Reshaping a minibinder against a bacterial decarboxylase

An arginine projects from a helix of our target, offering a positive charge, hydrogen bond donors and a flat face for aromatic rings. It belongs to 2-oxo-4-hydroxy-4-carboxy-5-ureidoimidazoline decarboxylase from Bacillales.

The target sequence is: MKVTSVNEKMNASNTEQFKEMFGEIFEHSPWIAQKAAEAKPFNSVEEAFETMKKIVEEANYEEQLALILEHPELGKRIKMSAASVREQNGARLDSLSPEEFDVFTATNKAYMEKFEFPFIIAVAGKNKQDILQAMKERLNNSRETEFETALQQIYQIARLRFNAIIENLASEESKF

The starting minibinder, 75 residues long, is: QDYYFFAEFFLNPDDVDDNPELRELMREALQAFFKLLDAENSGEASEEEIEELEDELNERFQKYYDAYEEYRRQQ

Predicted complex (target, then binder):
Amino acid sequence: MKVTSVNEKMNASNTEQFKEMFGEIFEHSPWIAQKAAEAKPFNSVEEAFETMKKIVEEANYEEQLALILEHPELGKRIKMSAASVREQNGARLDSLSPEEFDVFTATNKAYMEKFEFPFIIAVAGKNKQDILQAMKERLNNSRETEFETALQQIYQIARLRFNAIIENLASEESKF
Amino acid sequence: QDYYFFAEFFLNPDDVDDNPELRELMREALQAFFKLLDAENSGEASEEEIEELEDELNERFQKYYDAYEEYRRQQ
Repeated sequence: MKVTSVNEKMNASNTEQFKEMFGEIFEHSPWIAQKAAEAKPFNSVEEAFETMKKIVEEANYEEQLALILEHPELGKRIKMSAASVREQNGARLDSLSPEEFDVFTATNKAYMEKFEFPFIIAVAGKNKQDILQAMKERLNNSRETEFETALQQIYQIARLRFNAIIENLASEESKF
Repeated sequence: QDYYFFAEFFLNPDDVDDNPELRELMREALQAFFKLLDAENSGEASEEEIEELEDELNERFQKYYDAYEEYRRQQ
């Protein structure tokens, strides 16, 4: 399936359909996709993403802060019932020791106290030590530097979500 | 693979700090998250293995969240 046919589908959509497709690549912020829909037609799927990113980059401080703050409120994953085994008596080899957990929680608490917004990181390709190291290093940033860093992570996350949506649309062939 | 799962583990830290059972449930949920992340990053886990790890994460997180809500209700 070609990405070109996805671009044609995207350009044929109305604003509500566009928001349905892309409204959540930025957490709880469908206004970004709504505004981007005004720039149709796009020459490529890449242009659509860059338009949405530019809308965030050009937003005022309060709009950018609200976007950052939306992240802690999405705690509700729709959940599946799994026939998963209840833990009976498994001693498990921990991939996160109590000592490591204490360091994570203390570091996150210091971060929240200093910056008053959540620690945001795109986790793709990172392991536990990468994430902890990033927390520790970023805790040393100024608030202004860390605000921009958080936005850059949001752009990376939005890119991953956008790419997943494009891939899904390209693979659906003729789902309707 | 989503960043917001990581942030969700850090619900109100003052409440969690005061309750050792909540802390352990939080630790177990976060451990399940790192197991899933390692499997996804390896590129070698089957789709079935990823689904099993996602199920484990969801179960651990739900157990943590339910216990947290029960604690909050007692406030």

That arginine is R77. Every structure and outcome here is computed, and none is measured. Each mutant is built on the best design so far, called the parent. Changed residues always belong to the binder, and the partners they touch belong to the target.

What does Y3M/N41D/N58E do? Loop residue Y3 grazes I157 and R161, N41 in helix 2 hydrogen bonds to the backbone of G125 and K126, and N58 in helix 3 brushes K79 and M80. The mutant is predicted to impair binding. M3 reaches A124 and L160, and E58 bonds to the M80 backbone, but D41 loses its bonds. That loss may outweigh the gains, since aspartate lacks asparagine's donor group.

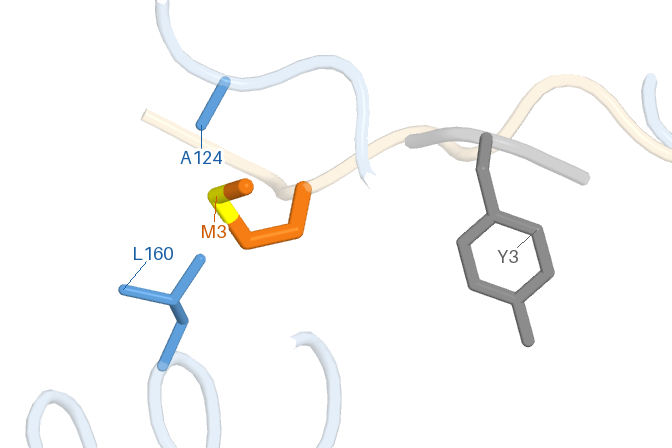
Y3M near target A124 and L160, with the old side chain overlaid in gray, the new one in orange and target residues in blue. Throughout, dashed lines are the polar contacts of just the one model drawn; the discussion ignores those that don't recur across predictions.

How about Q31Y/D38G/E59K? In helix 2, Q31 lies against S95 and bonds to the L96 backbone, while D38 skims N127. E59 in helix 3 bonds to S84. These changes are predicted to be harmful. The binder shifts, Y31 keeps its packing without the bond, and K59 finds no steady partner. Glycine may also weaken the helix.

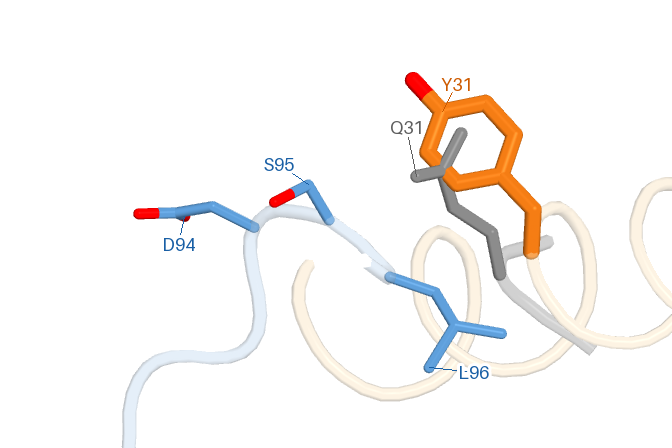
Q31Y beside target D94, S95 and L96.

What happens with D2N/R23A/R60M? D2 has no steady partner, R23 in helix 2 rests on F101 and forms a salt bridge with D102, and R60 in helix 3 pairs with E87. The combination is predicted to diminish binding. Both salt bridges disappear and A23 hardly reaches F101, which plausibly explains the decline.

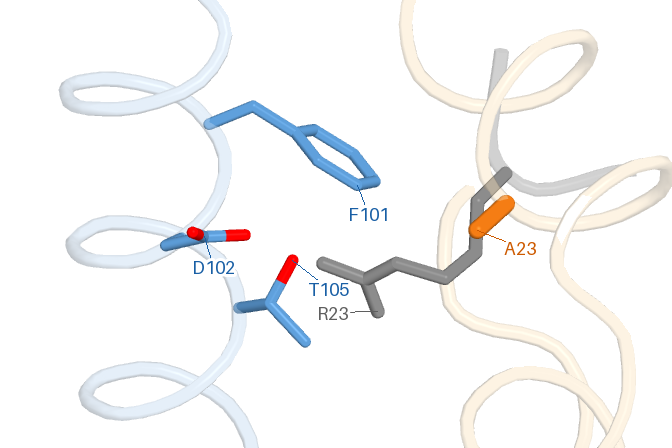
R23A with target F101, D102 and T105.

And Y4D/F5Y/A7S, in and beside the binder's strand? Y4 leans on L74 and R77, F5 touches R77, and A7 grazes F119. This mutant is predicted to boost binding and becomes the parent. D4 forms a salt bridge with R161 and a backbone bond with V123. Y5 hydrogen bonds to E27 and R77, and S7 to R77 and the backbone of P72 and L74. The binder's F6 also gains a backbone bond with I121. Together, the polar groups seem to seat the strand among the target's charges.

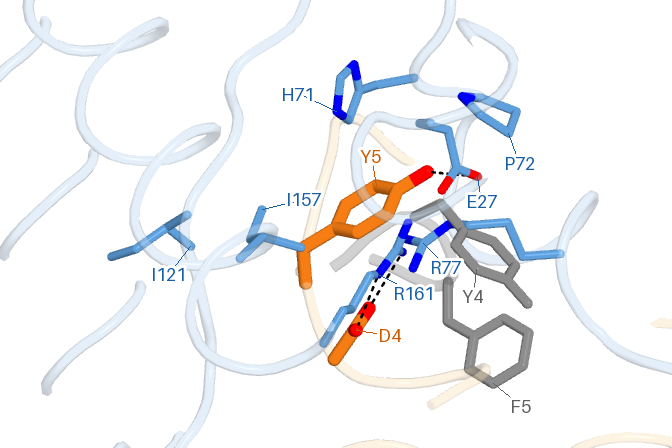
F5Y and Y4D among target E27, H71, R77, I157 and R161.

Where does D2Q/S7N/E56D lead? D2 now pairs with K79, S7 holds the bonds just described, and E56 in helix 3 brushes Q88. The set is predicted to be harmless, but the parent stays. Q2 bonds to R77, N7 bonds to the H71 backbone, and D56 meets Q88. The new polar contacts apparently offset those lost.

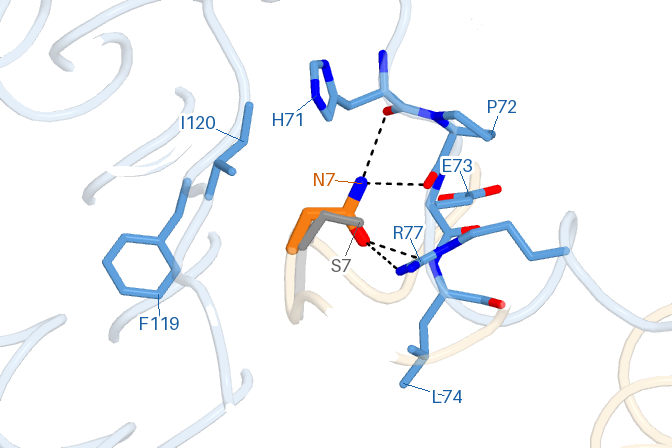
S7N near target H71, P72, E73, L74 and R77.

What of Q31L/L37R/N41S, all in helix 2? Q31 bonds to S95 and L96, L37 sits against V123 and K126, and N41 holds the backbone of G125 and K126. The mutant is predicted to destabilize the complex severely. L31 still touches S95 and L96, and R37 bonds to the V123 backbone, but S41 scarcely reaches K126. As with N41D, a loosened hold on this target loop may contribute.

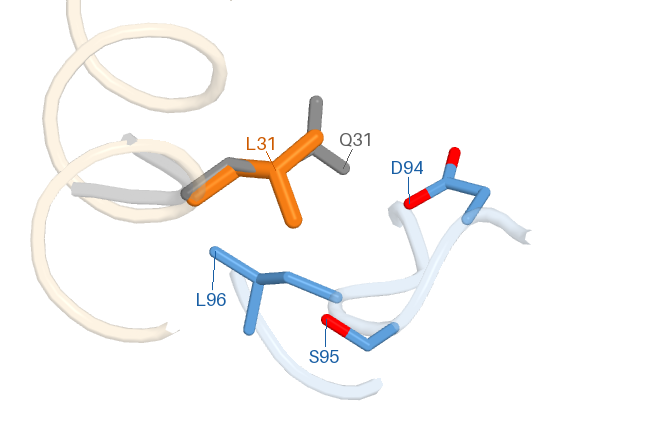
Q31L beside target D94, S95 and L96.

How does Q1R/R23A/R27M/L30S fare? Q1 skims R161, while R23, R27 and L30 of helix 2 surround F101, with R23 also pairing with D102 and R27 bonding to the L96 backbone. This set is predicted to impair binding greatly. The binder moves, A23 loses contact, M27 keeps only F101, and S30 touches F104 instead. Uncovering a hydrophobic patch while removing its flanking polar bonds is the likely cost.

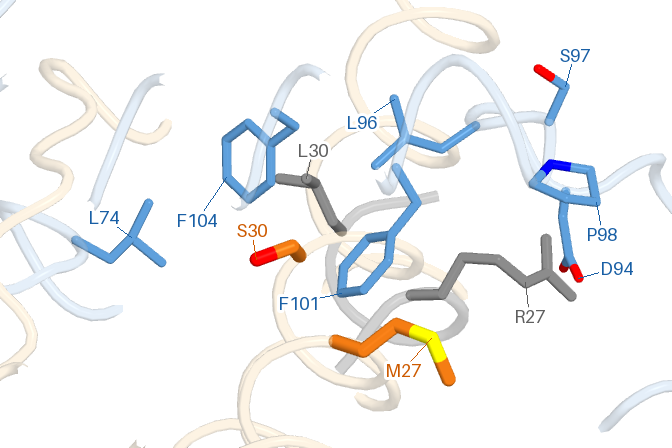
R27M and L30S with target L96, P98, F101 and F104.

What follows from F9Y/D14F/F33P? Loop residue F9 touches F101, F104 and T105, D14 in helix 1 pairs with K109, and F33 in helix 2 meets L74. The changes are predicted to be very harmful. The binder cannot be placed reliably, so contacts offer no explanation. Proline in the middle of a helix is a reasonable suspect.

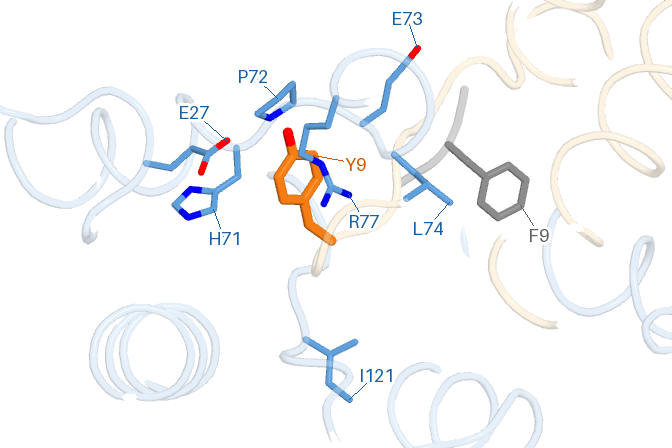
F9Y laid onto the parent's pose, near target H71, P72, E73 and L74.

What about Y5M/L57Y/R60W? Y5 bonds to E27 and R77. In helix 3, L57 touches I78, and R60 sits near the similarly charged R92. The mutant is predicted to diminish binding. In a shifted pose, Y57 meets R77, W60 has no steady partner, and M5 retains only H71 and I157. Losing the tyrosine's hydrogen bonds probably matters.

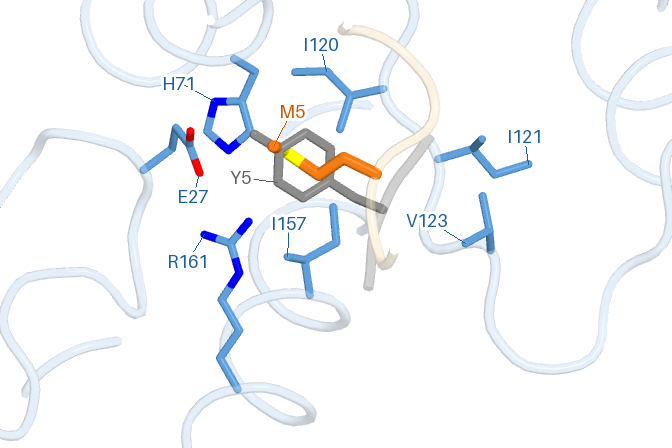
Y5M among target E27, H71, I157 and R161.

Does F10Y/F34W/E56T make a difference? Loop residue F10 touches F101 and T105, F34 in helix 2 nestles among L96, F104 and K128, and E56 brushes Q88. The trio is predicted to destabilize the complex. Y10 moves to E73 and M112, W34 adds I131, and T56 bonds to N89. The binder's Y5 loses its side-chain bond to R77, but the contacts show no clear cause.

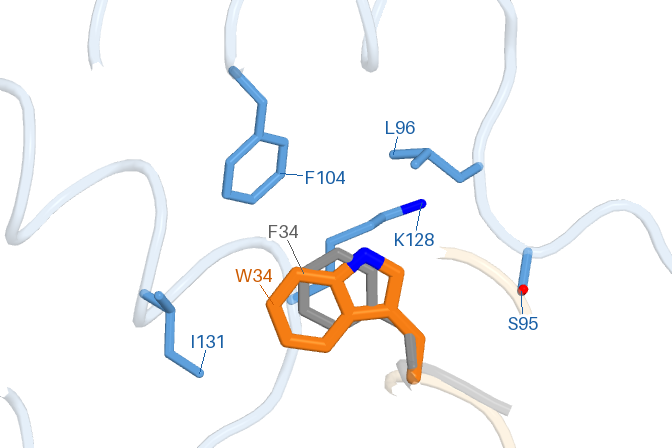
F34W with target L96, F104, K128 and I131.

What comes of F6M/F10V/E56R? Strand residue F6 lies among L74, F104, F119, I121 and I131, while F10 rests on F101 and T105, and E56 skims Q88. The mutant is predicted to leave binding about the same and is not kept. The binder shifts: M6 only grazes V123 and A124, and R56 has no steady partner. New backbone bonds from the binder's V10 to L74 and its S7 to V123 may compensate.

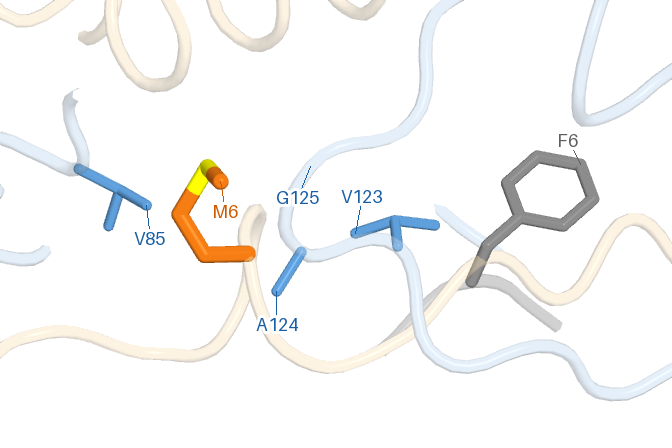
F6M near target V85, V123, A124 and G125.

How does the complex respond to Q1H/F34L/K35E? Q1 skims R161, F34 contacts L96, F104 and K128, and neighboring K35 lies near the positive R92. These changes are predicted to impair binding. H1 has no steady contact and E35 bonds to S95, but L34 no longer reaches F104. Taken with the tryptophan mutant, this hints that phenylalanine fits position 34 well.

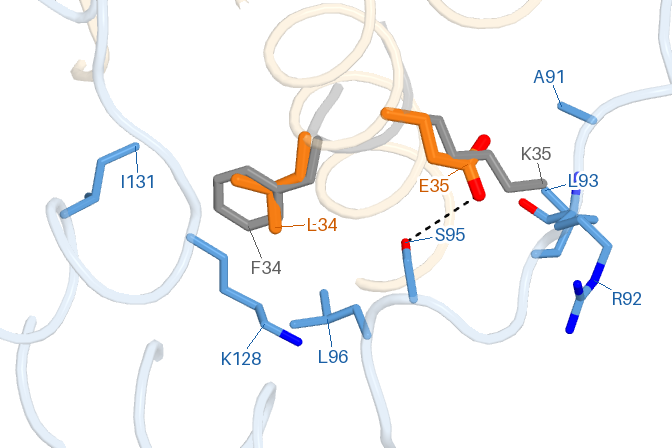
F34L and K35E with target R92, L93, S95, L96 and K128.

And Y5K/S7K/R23K/Q31N? Y5 and S7 both bond to R77, R23 pairs with D102, and Q31 bonds to S95 and L96. The set is predicted to diminish binding sharply. No trustworthy pose emerges, so the reason is a guess: lysines on the strand may be repelled by the target's R77.

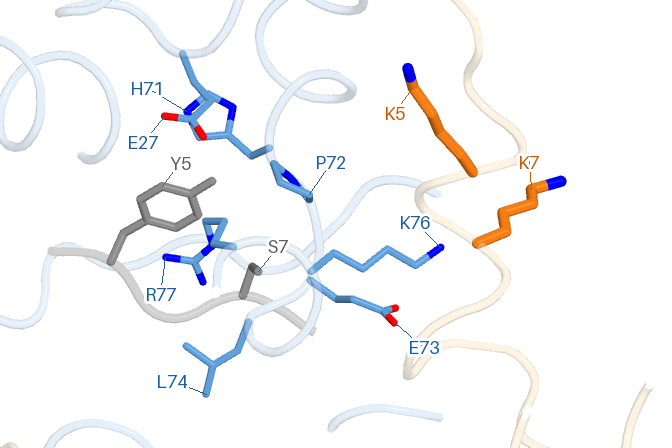
Y5K and S7K laid onto the parent's pose, near target E27, H71, K76 and R77.

What does Q31A/Q62I/Y65R bring? The Q31 side chain bonds to the L96 backbone, while in helix 3, Q62 brushes M80 and Y65 covers G75 and K76. The changes are predicted to be harmless, and the parent stands. A31 keeps a backbone bond to S95, I62 meets I78, and R65 meets M80. The glutamine side chain at 31 therefore looks dispensable.

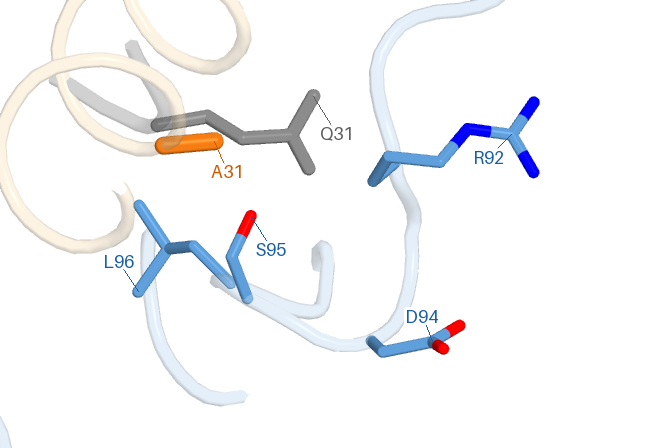
Q31A beside target R92, D94, S95 and L96.

How about E8G/L30M/Q31A/E59A? Loop residue E8 touches M112, P118 and the similarly charged E73. L30 rests on L96 and F101, Q31 bonds to S95 and L96, and E59 skims S84 through R86. This mutant is predicted to improve binding and is carried forward. The G8 backbone bonds to N108 and F119, M30 adds F104, A31 stays against S95 and L96, and A59 meets V85. Relieved repulsion and fuller packing may both help, though no change is isolated.

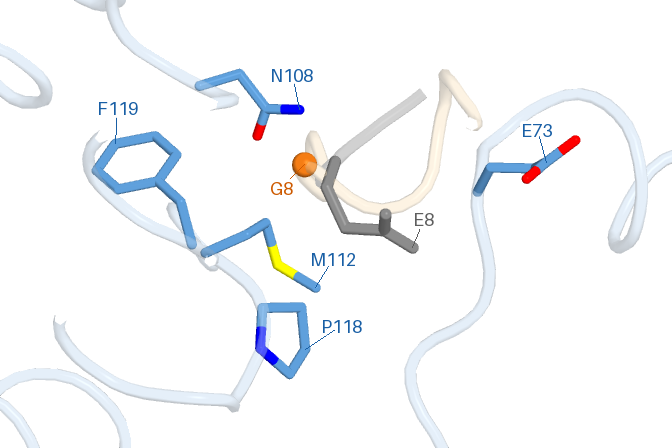
E8G among target E73, N108, M112, P118 and F119.

The best design combines Y4D/F5Y/A7S with E8G/L30M/Q31A/E59A. Its interface is confidently modelled, and its changes are predicted to stabilize the complex greatly relative to the start.

Its sequence is: QDYDYFSGFFLNPDDVDDNPELRELMREAMAAFFKLLDAENSGEASEEEIEELEDELNARFQKYYDAYEEYRRQQ

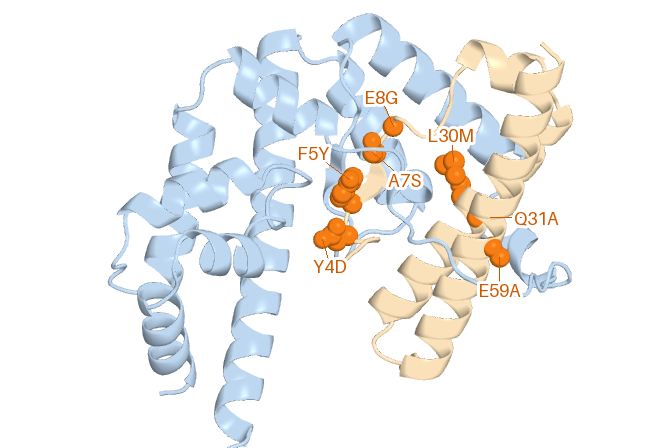
The final complex, with the target pale blue, the binder pale orange and side chains that differ from the start as orange spheres.

So what does this target want? Changes always come in groups here, so lessons about single positions are inferences. The predictions favor a binder strand whose backbone, with its flanking residues, pairs with target F119, I121 and V123. They favor aspartate at 4 for R161, tyrosine at 5 for E27 and R77, a small polar residue at 7 and glycine at 8. Along helix 2, they favor arginines at 23 and 27 around target F101, methionine at 30 and phenylalanine at 34 against L96 and F104, leucine at 37 on V123, and asparagine at 41 for the G125 and K126 backbone. Alanine suffices at 31. They disfavor designs that put lysines on the strand or proline in helix 2, shorten the side chains around target F101, or give up the binder's N41.